# Mutating a minibinder against a Rhodobacterales Hint domain protein

A tryptophan on a helix marks the binding site of this target, a Hedgehog/Intein (Hint) domain-containing protein from Rhodobacterales. A 68-residue minibinder with three helices lies across it and the neighbouring strands and loops.

Target sequence: MHPQLVPHLAPLPRATGRSRPTGLVPGTLVETESGEMPVEFLLAGDRIRTAHGLVELRGVSTLQALDADMVVIAAGAPVGEQQRSGAPVVVPAHQKVLVRDWRAMILHGQAQMLTPALSLVDDVLVRRETRASQRLIRLHFDTPQVVRAGGLDLACARSATPRRPEPLRALH

Starting binder: MRRKLLTPEEKAEVFERAMRNAAEYARARGMSGEEAAEFLRGFRRFLLIYLELEDAEDAETQNYLSRR

Computed backbone of the complex, before any changes:
């Protein structure tokens, strides 16, 4: 093939059925103490608006998801508060979204629940698509958080293994 | 707390209970027969995907949210 091809991306074996990438697509606006900010500009120490108030971001990481299963959520879709800007919000299919509707009451007897974005696909306002490659940005906190991003409430789970956050996260 | 992935048997129980609850919801809302059928089809589709993708990390996050 041509020189611009990156062999490490194209031929990488994919663990089909096991790959569950999550994270935010670059350009997704995250609500912060200072207003909305594109996720790719966030740094450790930034204060992010969550379901429990403002929480300090401990770190940011990226991954490249190959053959990424994505969900496109149109403005006005019944999956939480949506901006009426007309731009769709794109998340990976396994990204957990907080919903506050009748499904939570039927399933759990509660006002809200987390569900993977894929479960919300109706092929009308919420549709699925595959992308050959997608950069995803993951936000890291000391505890599980739900952040407001793209007009949705998106879960950010705690790192499975906390690194060395305090010494390595010197303030900028 | 203990790690909580549902067994196939537990998923079947959740599925059956949730579908009964959804049918009751449709009746309580006064849905017509065709309206109710469409509603239950949509809920079933959602529920199958939800149960397939459930995992223990979600339980921890949901527990965190329920403390509010």
């Amino acid at each position: 093939m041509h020189p611009q091809l990156v062999p490490h991306l194209a031929p990488l074996p994919r663990a089909t059925g096991r790959s569950r990438p999550t994270g935010l697509v670059p350009g997704t606006l995250v609500e912060t103490e200072s207003g909305e900010m594109p996720v790719e500009f966030l740094l450790a120490g930034d204060r992010i608006r969550t379901a429990h108030g403002l929480v300090e971001l401990r770190g940011v990481s990226t991954l490249q998801a190959l053959d990424a299963d994505m969900v496109v959520i149109a403005a006005g879709a019944p999956v939480g508060e949506q901006q009426r800007s007309g731009a769709p919000v794109v998340v990976p299919a396994h990204q957990k979204v907080l919903v506050r509707d009748w499904r939570a009451m039927i399933l759990h007897g509660q006002a809200q629940m987390l569900t993977p974005a894929l479960s919300l696909v109706d092929d009308v306002l919420v549709r699925r698509e595959t992308r050959a490659s997608q950069r995803l940005i993951r936000l890291h906190f000391d505890t599980p958080q739900v952040v407001r991003a793209g007009g949705l409430d998106l879960a950010c789970a705690r790192s499975a293994t906390p690194r060395r956050p305090e010494p390595l996260r010197a303030l900028h | 707390m203990r790690r909580k992935l549902l067994t196939p048997e537990e998923k079947a129980e959740v599925f059956e209970r949730a579908m009964r609850n959804a049918a009751e919801y449709a009746r309580a809302r006064g849905m017509s027969g065709e309206e109710a059928a469409e509603f239950l089809r949509g809920f079933r589709r959602f529920l199958l995907i939800y149960l397939e993708l459930e995992d223990a990390e979600d339980a921890e996050t949901q527990n965190y949210l329920s403390r509010r």

All structures and binding outcomes here are computed predictions, not measurements. Each mutant is made from the baseline, the best design so far, and compared with it. Mutated residues always belong to the binder, and the partners they touch belong to the target.

1. The first mutant combines Ile49Phe, Tyr50Asn and Asp58Leu. In helix 2, Ile49 rests on target Leu118 and Ser119, while Tyr50 touches Leu107, Met113 and Thr115 and hydrogen-bonds to His108. Asp58, in helix 3, forms a salt bridge with Lys96. The predicted loss is large, and the binder cannot be placed reliably. Crowding at 49 or removal of the charge at 58 could contribute.

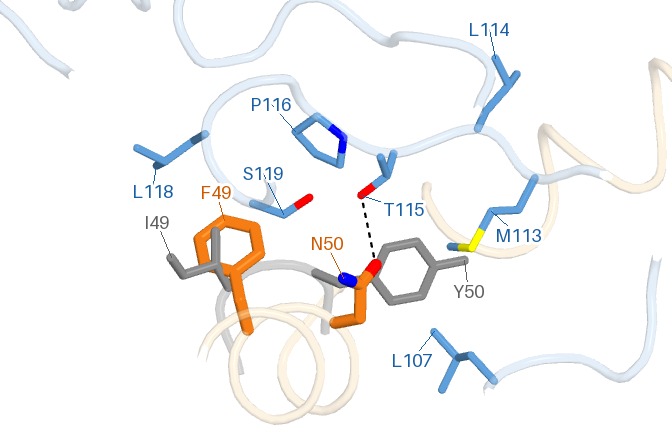
Tyr50Asn and Ile49Phe, with old side chains gray, new ones orange and target residues, including Leu107, Thr115 and Leu118, blue. Dashes in these pictures mark polar contacts in a single prediction; the text counts only contacts that most of the models share.

2. Val14Met lengthens a helix 1 residue that grazes target Leu107, and Tyr64Phe removes the hydroxyl from a helix 3 ring lying on His52 and Pro144. Predicted binding is about level, so the baseline stays. Phe64 keeps both partners, suggesting that the hydroxyl adds little.

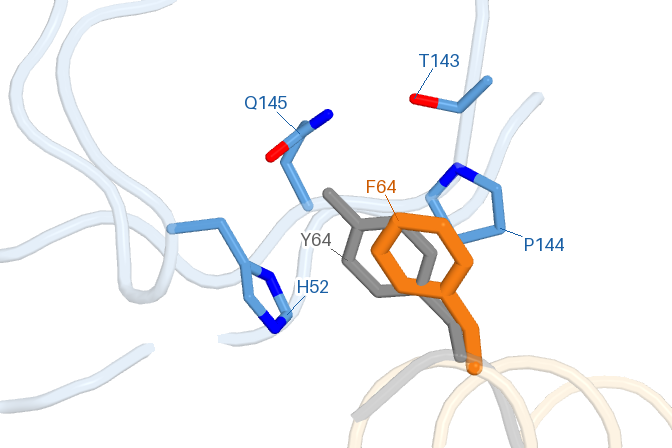
Tyr64Phe beside target His52 and Pro144.

3. Arg45Lys alters a helix 2 residue that just reaches target Val121 and Asp122. No clear change is predicted, and the mutation is dropped. Lysine keeps the charge but finds no lasting partner, probably giving up little.

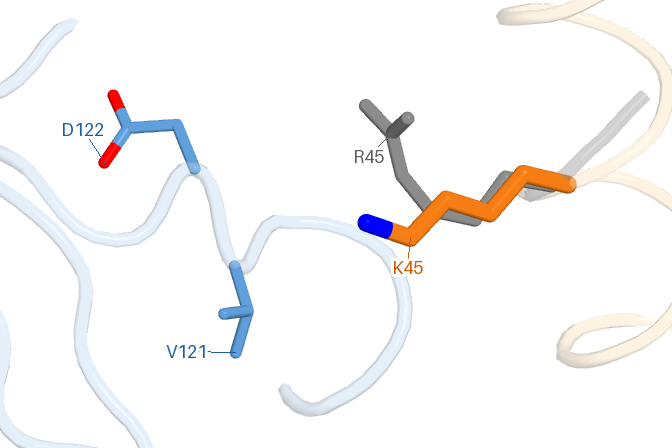
Arg45Lys near target Val121 and Asp122.

4. Arg3Phe, Tyr50Ser and Gln62Met come together. Loop residue Arg3 has no regular partner, Tyr50 spans target Leu107, His108, Met113 and Thr115, and Gln62 in helix 3 touches Leu114. A predicted gain makes this the baseline. Ser50 hydrogen-bonds to Thr115, Met62 spreads over Leu98, Gln112, Met113 and Leu114, and Phe3 remains free. Binder Ala18 and Leu47 now reach Leu107. Removing the tyrosine ring may let the helices settle closer while methionine covers the strand, though no mutation can be credited alone.

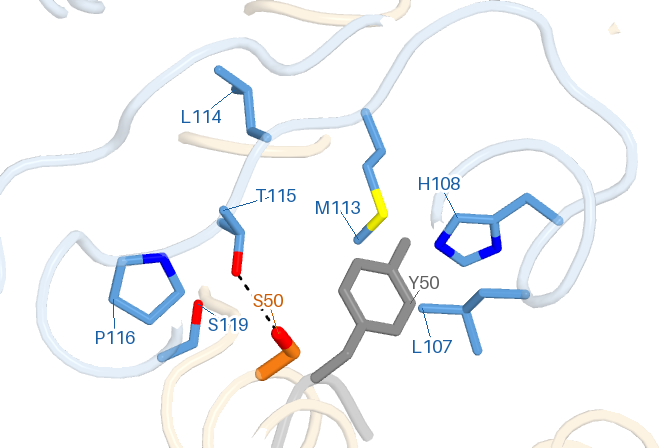
Tyr50Ser among target Leu107, His108, Met113 and Thr115.

5. Next come Pro8Glu, Ile49Val and Thr61Glu. Pro8 in helix 1 brushes target Val6, Ile49 meets Leu118 and Ser119, and Thr61 in helix 3 sits against Leu114 and Pro144. A large predicted loss follows, with no dependable binding arrangement. Burying a carboxylate in the nonpolar surroundings of 61 could be costly, as could shortening 49.

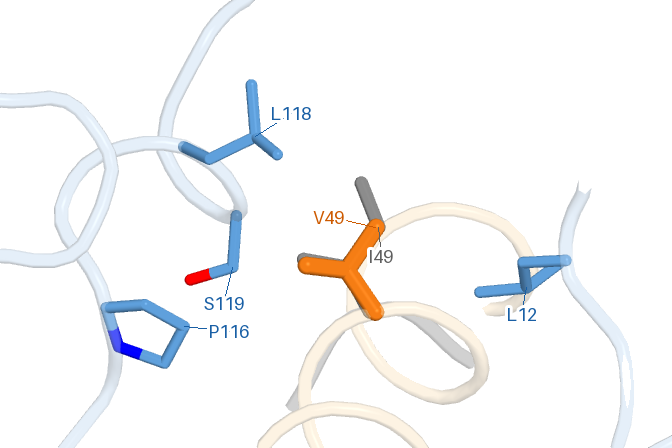
Ile49Val, laid onto the baseline's pose, near target Pro116, Leu118 and Ser119.

6. Phe39Met and Phe46Leu replace two helix 2 rings. Phe39 leans on target Trp102, and Phe46 on Arg103, Met113, Thr115 and Ser119. The pair brings a large predicted loss. Met39 still meets Trp102, but Leu46 keeps only Arg103, which suggests that a broad ring is needed to span the target's helices and strand.

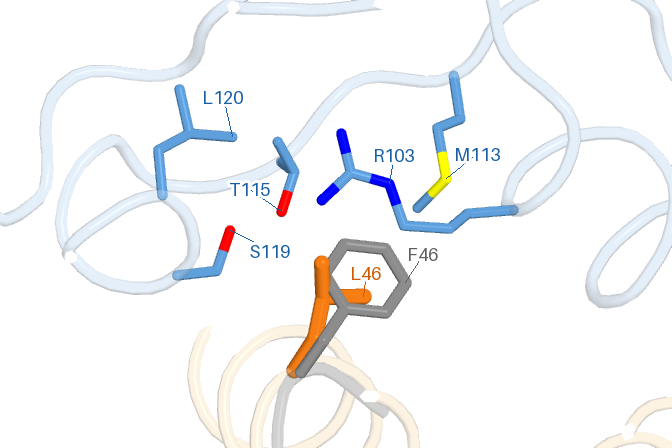
Phe46Leu amid target Arg103, Met113, Thr115 and Ser119.

7. Ser50Thr adds a methyl group to the residue hydrogen-bonded to target Thr115, while Asp55Thr replaces a loop residue salt-bridged to Lys96. The result is a predicted gain, and both are carried forward. Thr50 retains the bond, Thr55 only skims Lys96, and binder Leu51 reaches Leu9. The branched threonine may hold its hydroxyl more steadily at 50, but the contacts do not clearly explain the gain.

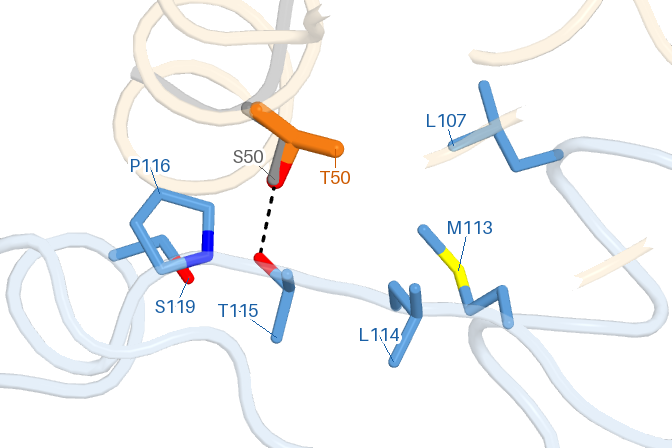
Ser50Thr beside target Leu107, Thr115 and Pro116.

8. Leu47Ala trims a helix 2 side chain that presses on target Leu107. This single mutation yields a predicted gain and joins the baseline. Ala47 hardly reaches Leu107, but binder Phe43 and Thr50 now lie against it, and Thr50 also nestles against Thr115. A few contacts elsewhere lapse. The leucine probably held its neighbours away from the surface: a residue can make contact and still be too large.

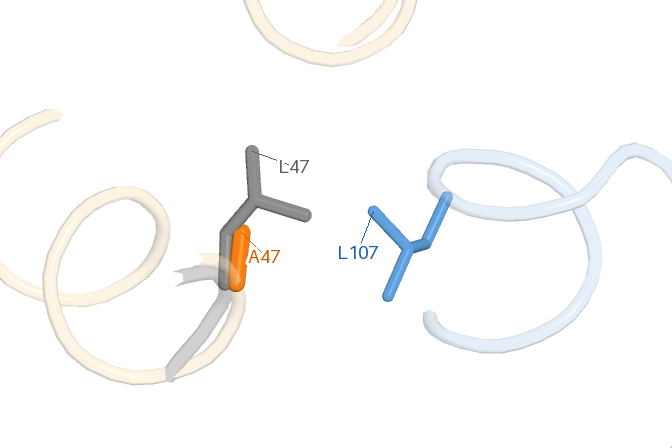
Leu47Ala opposite target Leu107.

9. Thr61Met lengthens the side chain facing target Leu114 and Pro144. The prediction hardly moves, so threonine stays. Methionine adds Gln145, Val146 and Ala155, while binder Glu57 leaves Ala157. There appears to be room here, but the cost of ordering a flexible chain may offset the extra packing.

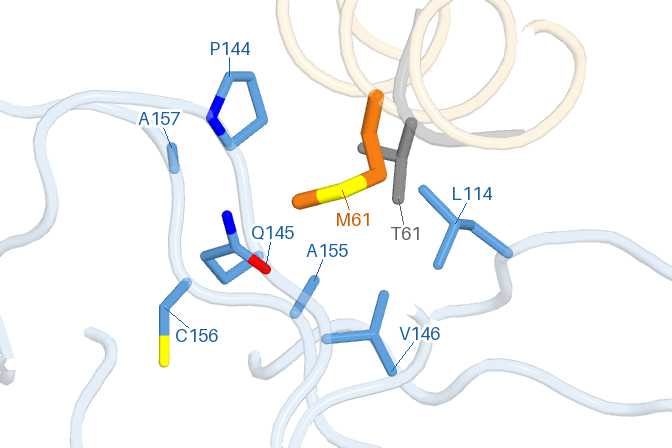
Thr61Met with target Leu114, Pro144, Val146 and Ala155.

10. Arg45Lys is paired with Glu54Gln. Arg45 by now hydrogen-bonds to the backbone of target Leu118 and Val121, and loop residue Glu54 bonds to His108. Neither gain nor loss is predicted, and the baseline stands. Lys45 merely grazes Val121 and Gln54 grazes Lys96, so those bonds seem to be worth little, perhaps because water can replace them.

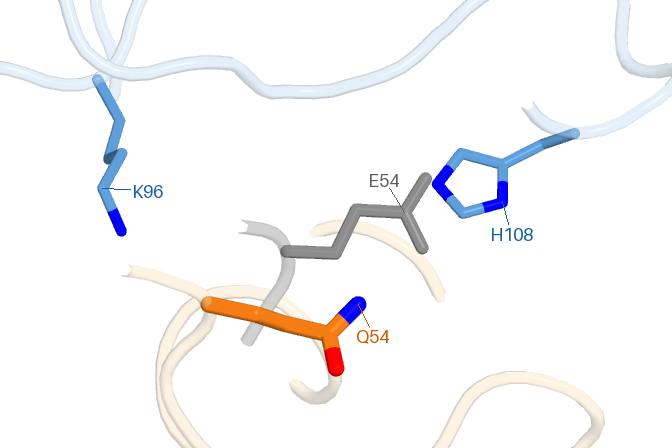
Glu54Gln near target Lys96 and His108.

11. Ala18Phe puts a ring where helix 1 meets target Leu107. The outcome is a predicted loss. Phe18 touches Leu107 and His108, but binder Thr50 loses Leu107 and Glu54 loses its bond to His108. As at 47, bulk beside Leu107 seems to interfere with the neighbours.

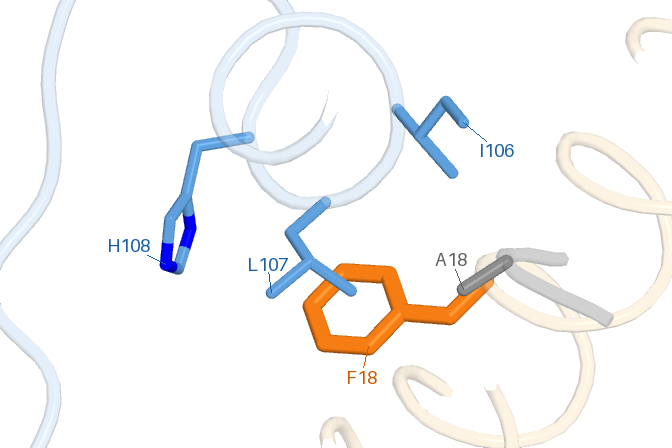
Ala18Phe facing target Ile106, Leu107 and His108.

12. Met62Phe exchanges the flexible chain lying along target Gln112, Met113 and Leu114 for a rigid ring. A loss is predicted. Phe62 meets Gln110 and Gln112 and leaves both strand residues, suggesting that this position depends on shape as well as hydrophobicity.

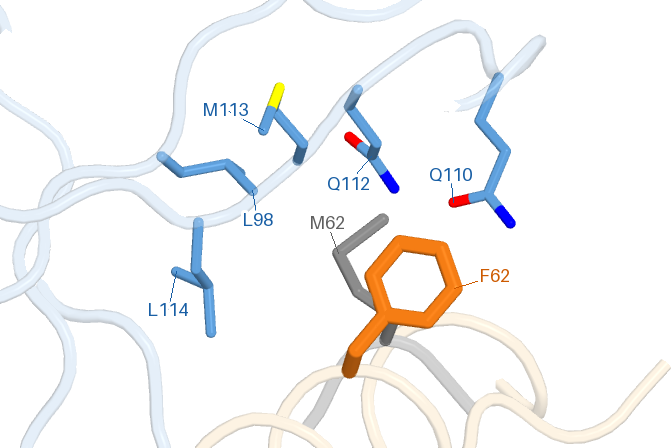
Met62Phe with target Gln110, Gln112, Met113 and Leu114.

13. Leu53Glu and Glu60Arg change the charge at two positions. Leu53 in helix 2 rests on target His94 and Pro116, and Glu60 in helix 3 touches Pro144 and pairs with Arg158. Predicted binding holds roughly steady, and neither is kept. The binder shifts and the salt bridge disappears, but Glu53 keeps its partners and adds a hydrogen bond to His94. The effects may cancel, or both may be small.

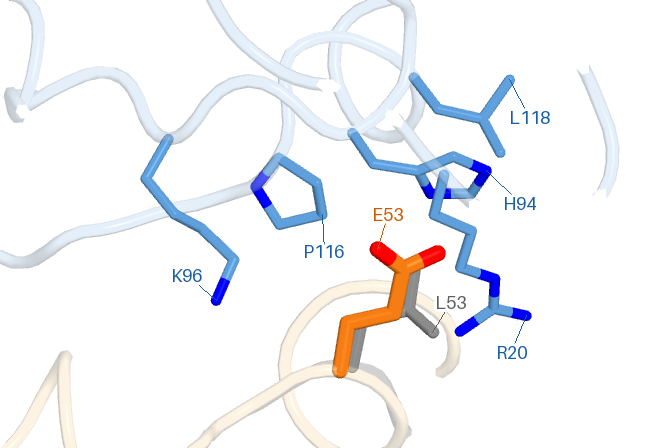
Leu53Glu beside target His94, Lys96 and Pro116.

14. Tyr64Gln removes the ring covering target His52, Thr143 and Pro144. The mutant is predicted to be about neutral and is set aside. Gln64 retains only the hydrogen bond from its backbone to His52, so the ring's packing appears dispensable.

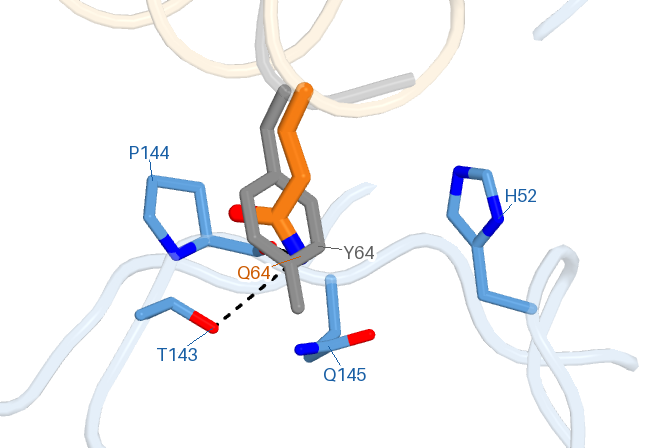
Tyr64Gln near target His52, Thr143 and Pro144.

15. Phe3Tyr, Phe43His and Met62Gln each add polarity. Phe3 now touches target Gln110, Phe43 in helix 2 covers Trp102, Ile106 and Leu107, and Met62 runs from Gln112 to Leu114. Together they give a predicted loss. Tyr3 and Gln62 gain hydrogen bonds to the target backbone, but His43 keeps only Ile106. The new bonds probably fail to repay the lost nonpolar packing.

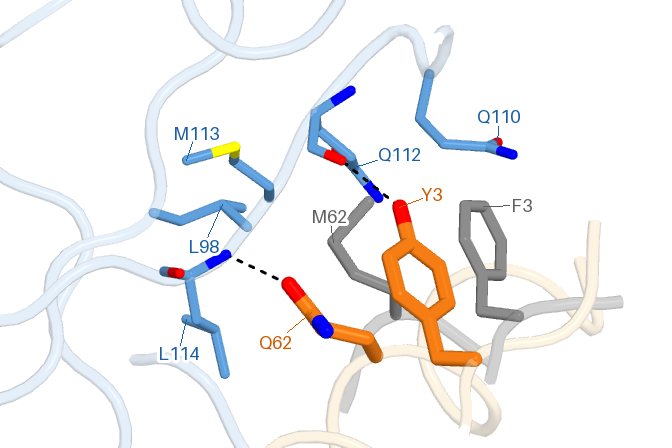
Met62Gln and Phe3Tyr with target Gln110, Gln112, Met113 and Leu114.

16. This mutant carries Thr50Asp, Thr61Phe and Met62Gln. Thr50 meets target Leu107 and Thr115, Thr61 meets Leu114 and Pro144, and Met62 covers Gln112 to Leu114. The prediction is a large loss. The binder shifts, with Phe61 reaching as far as Ala157 and Gln62 left without a stable partner. Asp50 hydrogen-bonds to His108 and Thr115, yet its charge beside Leu107 may be costly, and the ring at 61 may displace helix 3.

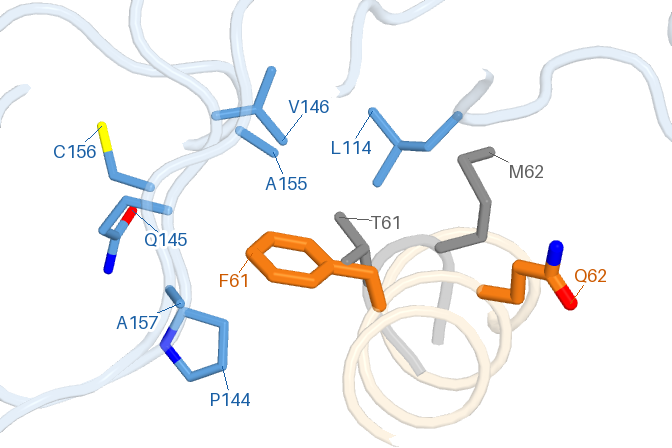
Thr61Phe and Met62Gln near target Leu114, Pro144, Val146 and Ala157.

17. Ala18Ile, Ile49Val and Asp58Asn are combined. Ala18 touches target Leu107, Ile49 touches Leu118 and Ser119, and Asp58 lies on Leu114 while pairing with Lys96. A large loss is predicted. All three keep their partners, although the salt bridge becomes a hydrogen bond, and binder Asn21 and Phe43 lose Ile106 and Leu107 respectively. Crowding at 18, thinner packing at 49 and the missing charge are all plausible causes.

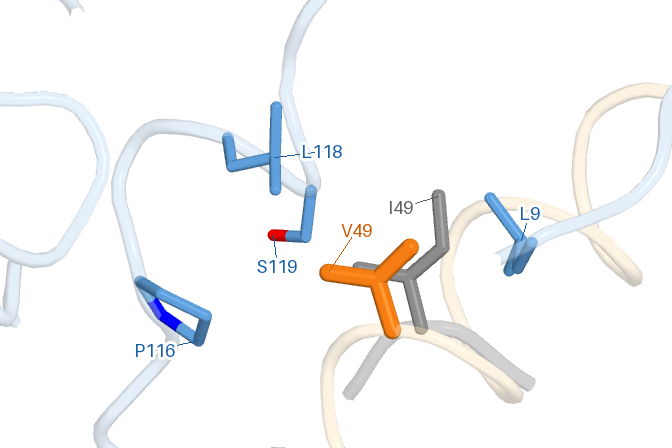
Ile49Val beside target Pro116, Leu118 and Ser119.

18. Arg45Tyr and Asp58Ile replace the arginine bonded to the backbone of target Leu118 and Val121 and the aspartate paired with Lys96. The mutant shows a predicted loss. Tyr45 keeps the Leu118 bond and touches Ser119. Ile58 still meets Lys96 and Leu114 but cannot form a salt bridge, and binder Leu53 loses its backbone bond to Lys96. Since 45 tolerates lysine, the mutation at 58 is the likelier cause.

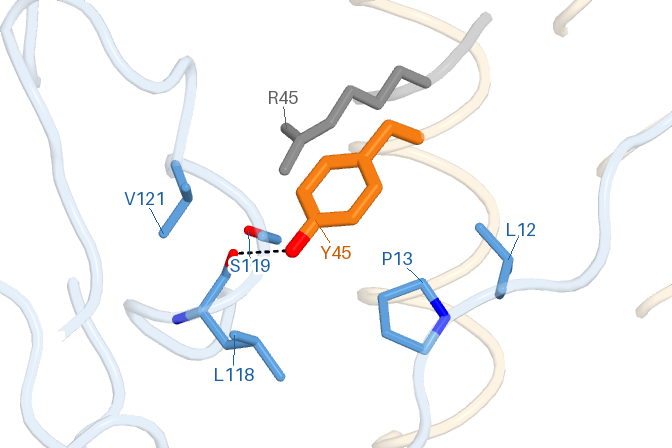
Arg45Tyr with target Leu118, Ser119 and Val121.

The best design overall is mutant 8, with a large predicted gain over the start. It carries Arg3Phe, Leu47Ala, Tyr50Thr, Asp55Thr and Gln62Met.

Final binder: MRFKLLTPEEKAEVFERAMRNAAEYARARGMSGEEAAEFLRGFRRFALITLELETAEDAETMNYLSRR

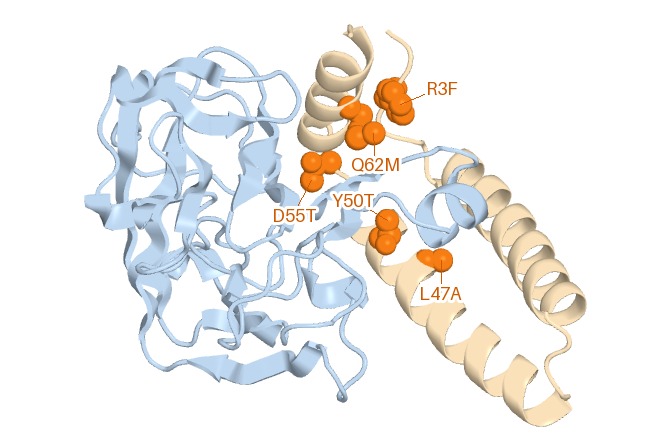
The whole final complex, with the target pale blue, the binder pale orange and side chains that differ from the start as orange spheres.

For this target, the predictions favor a close nonpolar fit along binder helix 2: phenylalanine at 43 over target Trp102, Ile106 and Leu107, and phenylalanine at 46 reaching from Arg103 to Met113 and Thr115. Around target Leu107 they favor small side chains, with alanine at binder 18 and 47 and threonine at 50 hydrogen-bonding to Thr115. In helix 3 they favor flexible methionine at 62 along the target strand. Ile49 and the salt bridge from Asp58 to target Lys96 also look worth keeping, although the evidence for them, as for 43, 46 and 50, comes from combined mutations.

Binder positions 45, 54 and 64 appear tolerant, and 61 accepts threonine or methionine. The predictions argue against bulk at 18 or 47 and phenylalanine at 62 and, less certainly, against acidic residues at 50 or 61.